# Antibody substitutions at the helical face of a HEPN domain-containing protein

A histidine stood out on one helix of the target, a HEPN domain-containing protein, with leucines and acidic side chains on the neighbouring turns. Together with a second helix and a short loop, it formed the site for a ranked series of antibody Fv variants. All structures and changes in binding described here came from a computational model that assessed predicted interfaces, and none was measured.

Target sequence: MSVSSDDILRIARSLLGDADEAFSRTSIGRSYYAAFHEARGTVERLSLAASQGILGGSHEKLIGAFEGKGRGLAKIAARLRLRKLARQKADYDIDEDITPEEAALHLHHCELLIDDLRRLNKS

Starting design: VH: QVQLVQSGAEVKKPGASVKVSCKASGYTFTNNAMHWVRQAPGQGLEWMGYIIPKSGTTKYNEKFKGKATMTSDTSASTAYMELSSLRSDDTAVYYCARSSRPYPGGFDYWGQGTTVTVSS VL: DIVMTQSPSTLSASVGDRVTITCKASQNIRKYVAWYQQKPGKAPKLLISDASNLQSGVPSRFSGSGSGTEFTLTISSLQPDDFATYFCQQDLLFTATFGQGTKLEIK

Structure prediction before any mutation:
């Protein structure tokens, strides 16, 4: 049994109801994970070759799989990096204020990104 | 049964202030955001802002910053909106409306509205 | 800012008619649209959330559809109780934007 990106997004959105900063930070993390999970599925389904020479962990290697594959996939990589940076801020930057509106905007960008990844899977 | 009951109609002169109340019952007041919406005579609905009763966090439509102040009293399950420096174009019906949970889901319950009339 | 544009502004119809009201968003808001009914002197009543989720107690002749930037509210067989003003609302971010309203009048 597994969870879908939709399941993760539903949980991420439910965390925004209280507008609590800790819940907002958690929502950002779940939203990014949903987008990352979908992106991993796209890499597997489309058999995207791993980009050589990418330094960093599994997230950078996954994002790198979209680079050098044409303008559309390069835009996916750029958007994934922006979402990853938002997650890093939420996880590690305890001195920054994170607003519920910021978390909701991030979630929306993750949802749009997932929508676009799903369109790629159909082409 | 969820119910939002607002304070009664107000007639004010320009320059005065008014504080509208919205008493909630039938649910845990701190579980949902409370929004305020105005409707000028013969006009549509205009979102003013929200308060999160659990934390006191507020967000205002830019148009109403400095005009509206939203507060709540969790012990009384009541949200408030104060309008300052009233002008004749502040004449409207003011609604409180509860944000649905899970969010988003629209505003599932509304107060009956409070008519504020500003006349010279 | 997300702008919601309703059409038509006024709609005249008879009991039994099928009516459709359209709402366009200035940007992609996925399914995050709510529809409200408002009668004179009354507060708005939520009919539909998430573009198509009919609220409890709302008659099944009401339906909603759409995604992205274009959304519709449909009343399949108009009843006397349905003559009212209808509003759409974007519900994407923690904020809200309403359409200008559609007045549904008896012909």
């Amino acid at each position: 049994m597994s969870v879908s990106s939709d399941d993760i997004l539903r949980i991420a959105r439910s965390l925004l109801g209280d507008a609590d900063e800790a819940f907002s930070r958690t929502s950002i993390g779940r939203s990014y994970y949903a987008a990352f999970h979908e992106a991993r599925g796209t890499v597997e389904r489309l058999s995207l070759a791993a980009s050589q020479g990418i330094l960093g962990g599994s997230h950078e290697k996954l994002i790198g799989a979209f680079e050098g594959k044409g303008r559309g996939l390069a835009k996916i990589a750029a958007r994934l990096r922006l979402r990853k940076l938002a997650r890093q801020k939420a996880d590690y930057d305890i001195d920054e204020d994170i607003t519920p509106e910021e978390a909701a905007l991030h979630l929306h960008h993750c949802e749009l990104l997932i929508d676009d990844l799903r369109r790629l899977n159909k082409s | 049964q969820v119910q939002l009951v607002q304070s009664g109609a107000e007639v004010k002169k320009p320059g005065a202030s008014v504080k509208v109340s919205c008493k909630a019952s039938g649910y845990t007041f701190t579980n949902n955001a409370m929004h305020w919406v105005r409707q000028a005579p013969g006009q549509g609905l205009e979102w003013m802002g929200y308060i999160i009763p659990k934390s006191g966090t507020t967000k205002y439509n830019e148009k109403f910053k400095g005009k509206a102040t939203m507060t709540s009293d969790t012990s009384a399950s009541t949200a408030y909106m104060e309008l300052s420096s009233l002008r004749s174009d502040d004449t409207a019906v003011y609604y409180c409306a509860r944000s649905s949970r899970p969010y988003p889901g629209g505003f599932d319950y509304w107060g009956q509205g409070t008519t504020v009339t500003v006349s010279s | 800012d997300i702008v919601m544009t309703q059409s038509p502004s006024t709609l005249s119809a008879s009991v039994g008619d099928r009516v459709t009201i359209t709402c366009k968003a200035s940007q992609n808001i996925r399914k995050y649209v709510a529809w409200y009914q408002q009668k004179p002197g009354k507060a708005p009543k939520l009919l539909i959330s998430d573009a198509s989720n009919l609220q409890s107690g709302v008659p099944s002749r009401f339906s909603g559809s759409g995604s992205g930037t274009e959304f519709t509210l449909t009343i399949s067989s108009l009843q006397p109780d349905d003559f009212a003003t209808y509003f759409c609302q974007q519900d994407l971010l923690f904020t809200a934007t309403f359409g200008q309203g559609t007045k549904l009048e008896i012909k």

Antibody residues are marked HC (heavy chain) or LC (light chain) and numbered sequentially along each chain. Residues without either mark belong to the target. Each trial was made from, and compared with, the working design, meaning the best variant up to that point.

## The light chain along the His108 helix

Trial 1 combined HC Ser55→Asp, LC Asn28→Gly and LC Leu92→Ile, and predicted binding was far weaker. In the starting design, LC Asn28 of CDR-L1 made a backbone hydrogen bond to target His108 and rested against Leu112. LC Leu92 of CDR-L3 also lay against His108, while HC Ser55 of CDR-H2 had no lasting partner. The variant could not be placed reliably on the target, and the loss could not be assigned to any one substitution.

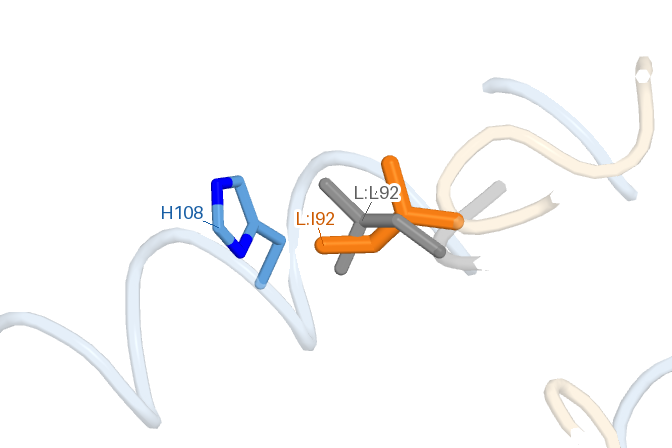
LC Leu92→Ile beside target His108, with the old side chain in gray, the new one in orange and the target in blue. Dashes in these pictures mark polar contacts in a single prediction; some don't hold up in repeat predictions, and the text doesn't count them.

Trial 2 made LC Asn28→Gly alone, which was expected to reduce affinity. Again no dependable binding geometry emerged. Glycine keeps its backbone hydrogen-bonding groups but has no side chain to lay against Leu112, and it may also have loosened the loop next to His108. The penalty was smaller than in trial 1, suggesting that the other substitutions there had added a cost.

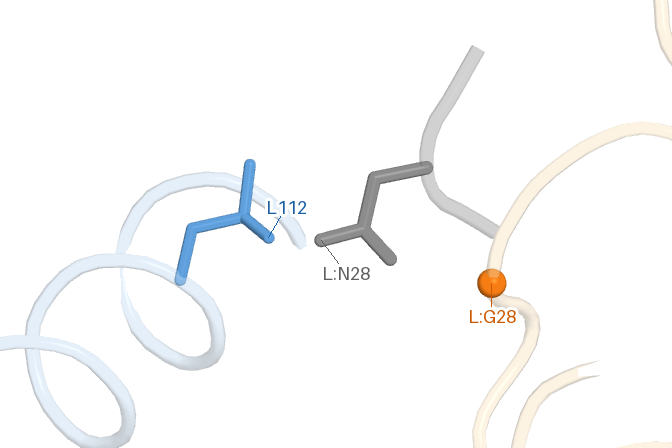
LC Asn28→Gly beside target Leu112.

## CDR-L3 and the acidic patches

In trial 3, LC Asp91→Thr with LC Phe94→Leu was predicted to stabilize the complex. LC Phe94 had covered Leu16, Gly17, Pro100 and Glu101, where the two target helices meet, whereas the smaller leucine only grazed Gly17, Pro100 and Glu101. Neither residue at LC position 91 held a steady contact, but HC Arg101 gained a hydrogen bond to the Leu16 backbone. Reduced packing hardly explained an improvement, so the benefit may have been indirect, perhaps from removing a negative charge near a largely acidic site. Both substitutions entered the working design.

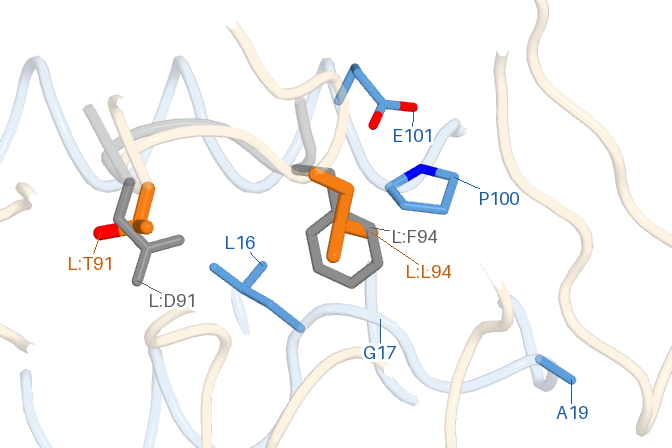
LC Phe94→Leu and LC Asp91→Thr, with target Leu16, Gly17, Pro100 and Glu101.

Trial 4 paired HC Arg101→Tyr with LC Arg30→Tyr and was expected to reduce affinity sharply. HC Arg101, in CDR-H3, had hydrogen-bonded to the backbone of Ser14 and Leu16. LC Arg30, in CDR-L1, had stretched across His108, Glu111 and Leu112, forming salt bridges with Glu111 and Asp115. A neutral tyrosine cannot replace that charge pairing, which offered a likely reason. However, the variant had no trustworthy pose, and the two arginines were removed together.

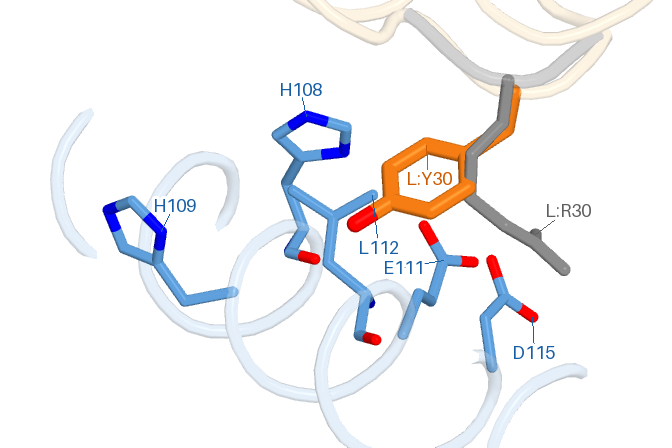
LC Arg30→Tyr laid onto the earlier design's pose, near target His108, Glu111, Leu112 and Asp115.

LC Arg30→Tyr, LC Leu92→Val and LC Leu94→Phe made up trial 5, and predicted binding was again much weaker. The variant gave up the arginine that paired with Glu111 and Asp115, shortened the side chain against His108, and restored the ring near Pro100. Its position on the target was uncertain. Suspicion fell on the loss of LC Arg30, shared with trial 4, although neither trial isolated it.

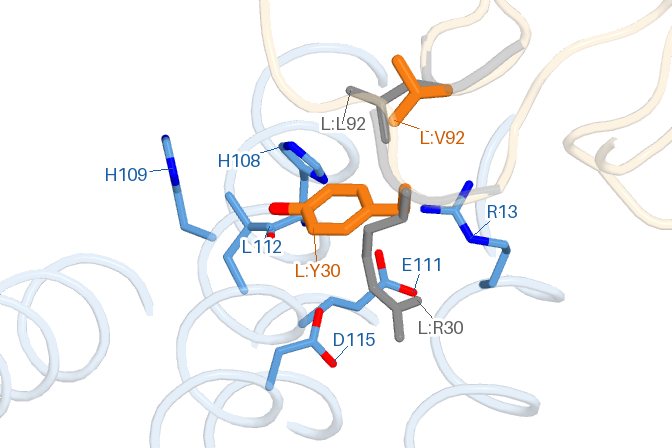
LC Arg30→Tyr and LC Leu92→Val laid onto the earlier design's pose, with target Arg13, His108, Glu111 and Asp115.

## The heavy chain from Arg10 to Ala19

Trial 6 introduced HC Ile52→Arg in CDR-H2, and predicted binding became stronger. The isoleucine had touched only Ala19. Arginine kept that contact, reached Pro100 and hydrogen-bonded to the backbone of Leu16 and Asp18. Carbonyl groups are often exposed where a helix ends, so a long hydrogen-bond donor plausibly suited this spot.

Elsewhere, HC Tyr103 settled against Arg10 and Ser14, and LC Thr91 gained a backbone hydrogen bond to Arg13. HC Arg101 lost its bond to Leu16, and LC Leu93 moved off Leu105. HC Arg52 was carried forward.

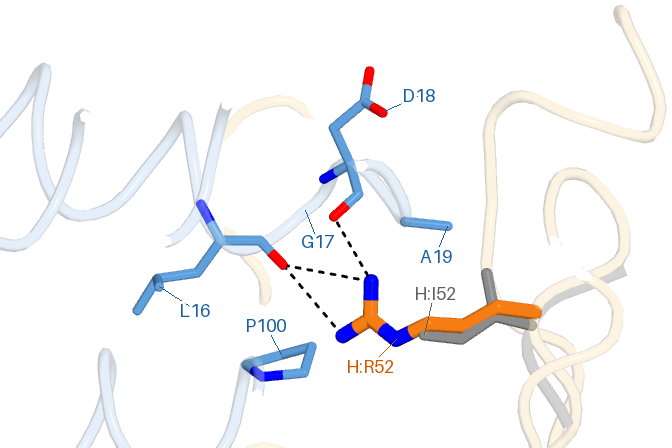
HC Ile52→Arg among target Leu16, Asp18, Ala19 and Pro100.

HC Pro104→Tyr, in trial 7, was predicted to destabilize the complex. This CDR-H3 proline had made a backbone hydrogen bond to Arg13. Tyrosine lay against Arg13 and Leu16 and bonded to the Ala104 backbone, but the antibody shifted on the target. HC Arg52 lost its backbone hydrogen bonds and its contact with Ala19, pairing with Glu101 instead, while HC Tyr103 met Leu16. The new contacts apparently did not repay the cost of accommodating the ring.

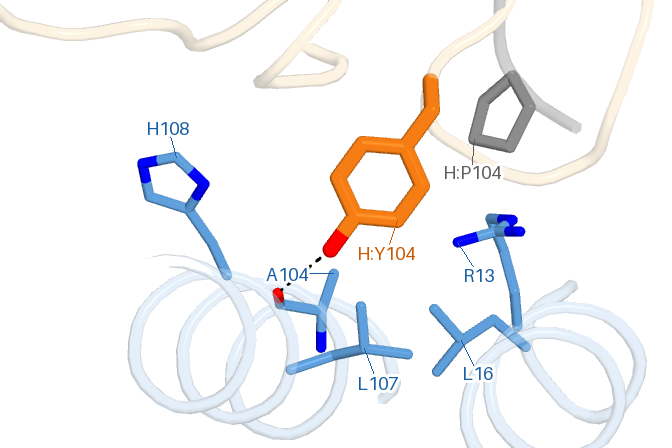
HC Pro104→Tyr, with the old binder laid onto the new pose, near target Arg13, Leu16 and Ala104.

Trial 8 changed the adjacent residue, HC Tyr103→Gln, and was expected to enhance affinity. Tyrosine had hydrogen-bonded to Arg10 and leaned on Arg10, Arg13 and Ser14. Glutamine stayed against Arg13 and Ser14 and bonded to the backbone of Arg10. A slimmer, flexible amide may have fitted this polar stretch more easily than a rigid ring, and it joined the working design.

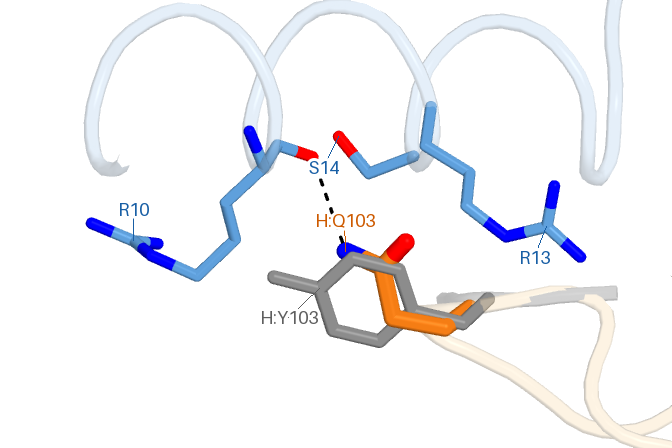
HC Tyr103→Gln beside target Arg10, Arg13 and Ser14.

## CDR-L3 and CDR-H3 around Arg13

With LC Leu92→Tyr in trial 9, predicted binding was far weaker. Tyrosine preserved the leucine's backbone hydrogen bond to Arg13 and its packing against His108, and even added hydrogen bonds to His108 and Glu111. LC Leu94 also reached Ala104. However, LC Asn28 lost its backbone bond to His108, and LC Arg30 came close to another positive charge, target Arg118. The larger side chain seemed to have won its own contacts by disturbing those of CDR-L1.

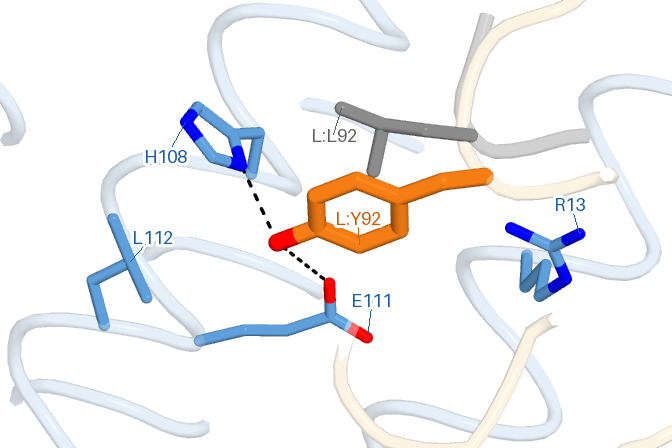
LC Leu92→Tyr with target Arg13, His108, Glu111 and Leu112.

Trial 10, HC Pro102→Lys with HC Pro104→Glu, was predicted to destabilize the complex severely. HC Pro102 had only brushed Ser14, and the lysine found no regular partner. The glutamate remained against Arg13, but it formed no salt bridge, and the backbone hydrogen bond at that position disappeared. HC Gln103 also let go of Arg10 and Ser14, and HC Lys59 of Glu101. Because proline restricts the backbone, replacing both may have left CDR-H3 less well shaped for the site.

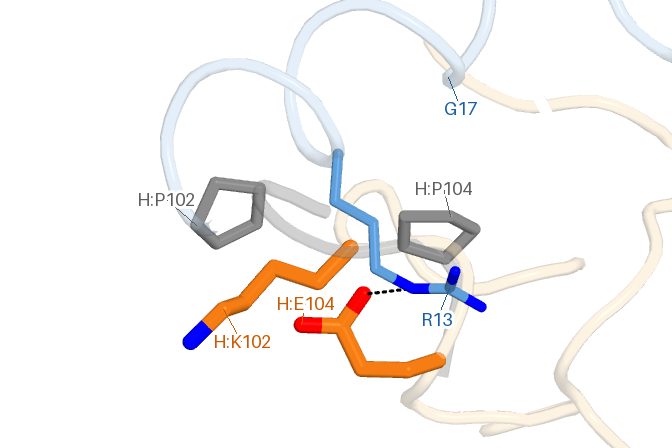
HC Pro104→Glu and HC Pro102→Lys near target Arg13 and Gly17.

Trial 11 brought together HC Arg101→Asp, LC Leu92→Val and LC Leu94→Phe, and predicted binding was stronger. HC Arg101 had by then only skimmed Gly17 and Asp18, and the aspartate made no persistent contact. LC Val92 stayed against His108, though without the backbone bond to Arg13. LC Phe94 extended the leucine's contact with Leu16 and Pro100 to include Glu101 and Ala104.

CDR-H3 rearranged as well. HC Pro102 met Arg13, HC Pro104 met Leu16, and HC Gln103 moved from Arg10 and Arg13 to Gly17. Outside that loop, HC Lys59 left Glu101. Fuller coverage of a hydrophobic patch by the phenyl ring was a plausible contributor, but no substitution was tested alone. All three were kept. Both light-chain changes had also appeared in trial 5, which strengthened the case against LC Arg30→Tyr there.

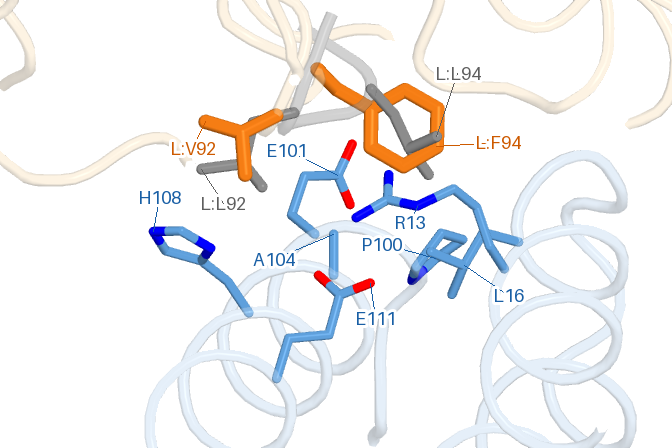
LC Leu94→Phe and LC Leu92→Val with target Leu16, Pro100, Glu101, Ala104 and His108.

## CDR-L1 and CDR-H2 on the flanks

In trial 12, LC Tyr32→Glu and LC Val92→Tyr were expected to reduce affinity greatly. LC Tyr32 had lain against Arg13 and Glu111 and hydrogen-bonded to the latter, while LC Val92 had touched His108. No convincing pose was found for the variant. Glutamate would probably have faced repulsion from Glu111, and tyrosine at LC position 92 had already fared poorly alone, so either could have contributed.

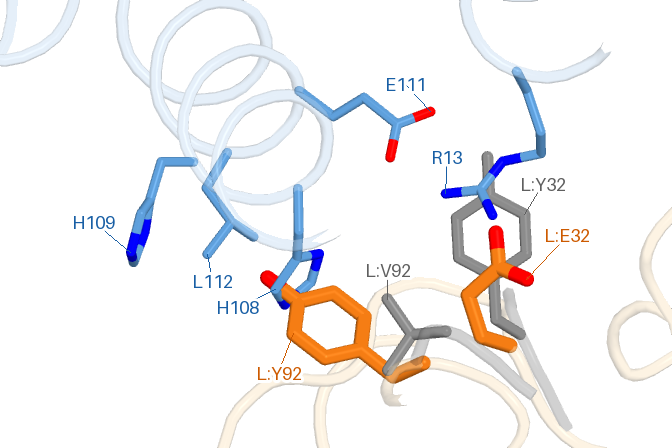
LC Val92→Tyr and LC Tyr32→Glu laid onto the earlier design's pose, near target Arg13, His108 and Glu111.

HC Lys54→Arg left predicted binding essentially unchanged in trial 13. Either side chain formed a salt bridge with Asp18 in the target loop, suggesting that the charge mattered more than the shape of the group carrying it. HC Arg52 gained a hydrogen bond to the Gly17 backbone and HC Lys59 returned to Glu101, with no evident benefit. The working design retained the lysine.

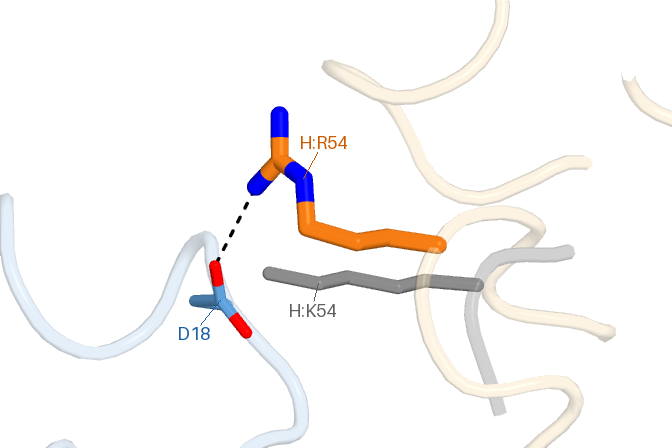
HC Lys54→Arg beside target Asp18.

Trial 14 combined HC Ser55→Tyr, LC Asn28→Tyr and LC Tyr32→Met, a set predicted to destabilize the complex heavily. HC Ser55 had made only glancing contact with Ala19, whereas the two CDR-L1 residues had engaged Arg13, His108, Glu111 and Leu112. Methionine lacks the hydroxyl that could bond to Glu111, and the new rings may have crowded both flanks. Without a reliable pose, these explanations could not be separated.

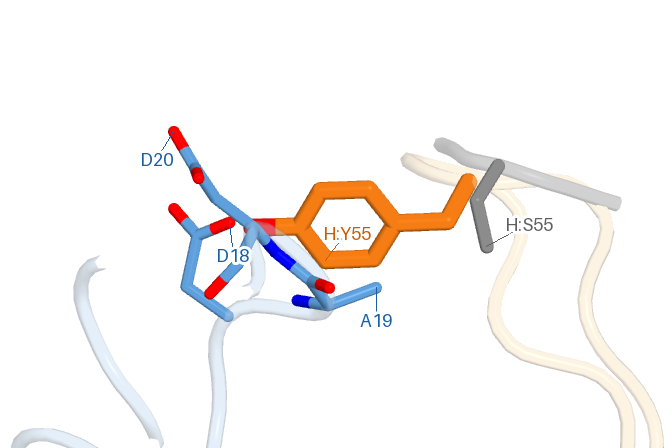
HC Ser55→Tyr laid onto the earlier design's pose, beside target Asp18, Ala19 and Asp20.

After HC Arg52→Asn and LC Asn28→Val in trial 15, predicted binding was weaker. In the working design, HC Arg52 lay against Ala19 and Pro100 and now formed a salt bridge with Glu101. The shorter, neutral asparagine reached only Ala19. LC Val28 still touched Leu112 but lacked the backbone hydrogen bond to His108, possibly because its branched side chain altered the loop's shape. Each flank thus lost a polar interaction, and either loss could have mattered.

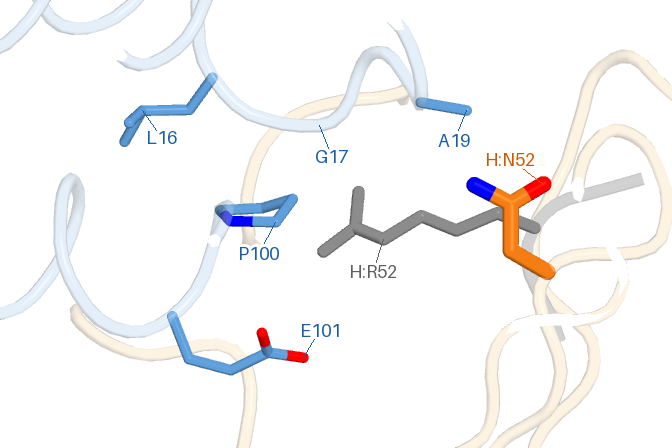
HC Arg52→Asn with target Ala19, Pro100 and Glu101.

## CDR-H3 and CDR-L1 across the two helices

Trial 16 made HC Gln103→Ser, LC Asn28→Ser and LC Arg30→Tyr, and a large reduction in affinity was expected. HC Gln103 had rested on Gly17, while the light-chain pair had followed the helix from His108 to Asp115. The variant's placement was too uncertain to show new contacts. The outcome matched the other trials that removed the salt bridges of LC Arg30, although the shorter serines may also have cost some packing.

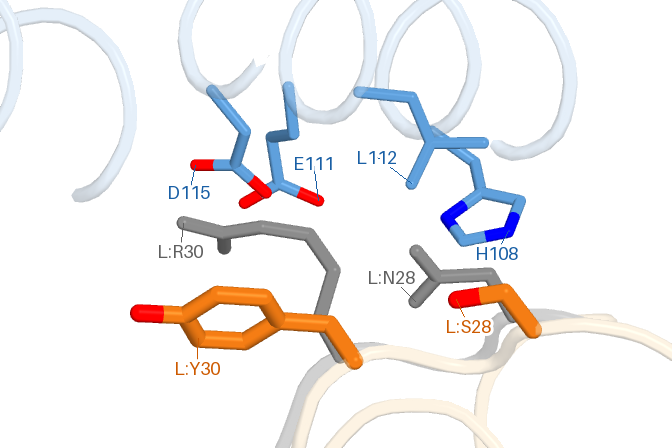
LC Arg30→Tyr and LC Asn28→Ser laid onto the earlier design's pose, with target His108, Glu111, Leu112 and Asp115.

HC Pro104→Trp gave far weaker predicted binding in trial 17. Proline had nestled against Leu16, whereas tryptophan lay against Arg13. The effects spread to other loops: HC Arg52 left Ala19, HC Lys54 lost its salt bridge with Asp18, and LC Leu93 parted from Leu105. As with tyrosine in trial 7, a large ring here appeared to keep CDR-H2 from seating on the target loop.

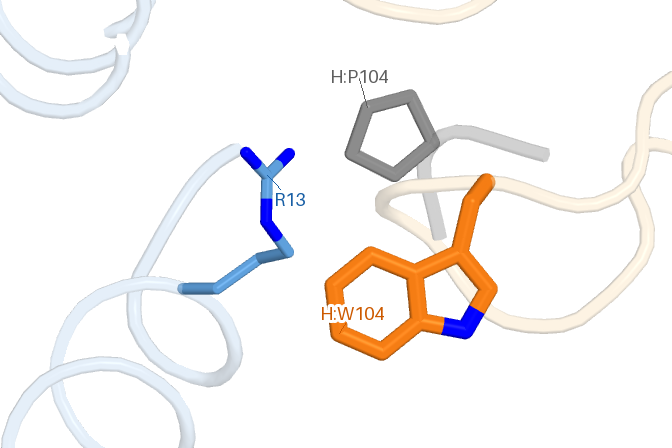
HC Pro104→Trp, with the old binder laid onto the new pose, beside target Arg13.

## The whole interface

The best design overall was the variant from trial 11, with far stronger predicted binding than the start and a confidently modelled interface. It carried HC Ile52→Arg, HC Arg101→Asp, HC Tyr103→Gln, LC Asp91→Thr and LC Leu92→Val, while LC position 94 had returned to phenylalanine.

Final design: VH: QVQLVQSGAEVKKPGASVKVSCKASGYTFTNNAMHWVRQAPGQGLEWMGYIRPKSGTTKYNEKFKGKATMTSDTSASTAYMELSSLRSDDTAVYYCARSSDPQPGGFDYWGQGTTVTVSS VL: DIVMTQSPSTLSASVGDRVTITCKASQNIRKYVAWYQQKPGKAPKLLISDASNLQSGVPSRFSGSGSGTEFTLTISSLQPDDFATYFCQQTVLFTATFGQGTKLEIK

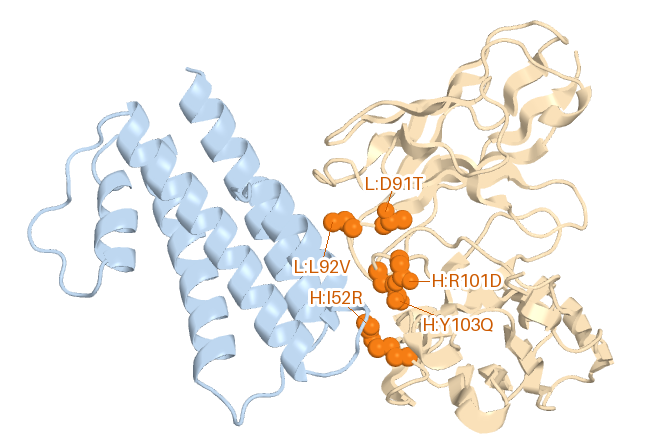
The whole final complex, with the target in pale blue, the binder in pale orange and the side chains that differ from the start as orange spheres.

Along the His108 helix, the predictions favored an unchanged CDR-L1. LC Asn28 met His108 and Leu112, positively charged LC Arg30 paired with Glu111 and Asp115, and LC Tyr32 offered a ring to Arg13 and a hydrogen bond to Glu111. Of these, only LC Asn28 was varied alone. In CDR-L3 they favored hydrophobic packing, with a compact aliphatic residue at LC position 92, LC Leu93 against Ala104 and Leu105, and phenylalanine or leucine at LC position 94 near Pro100.

On the heavy chain, the predictions favored a long, positive hydrogen-bond donor at HC position 52, which joined HC Tyr50 in engaging Glu101, and either lysine or arginine at HC position 54 for Asp18. In CDR-H3 they preferred glutamine to tyrosine at HC position 103, and proline at HC position 104. They argued against large rings at LC position 92 or HC position 104, against removing positive charges that faced the target's carboxylates, and against any side chain that gained local contacts by displacing a neighbouring loop.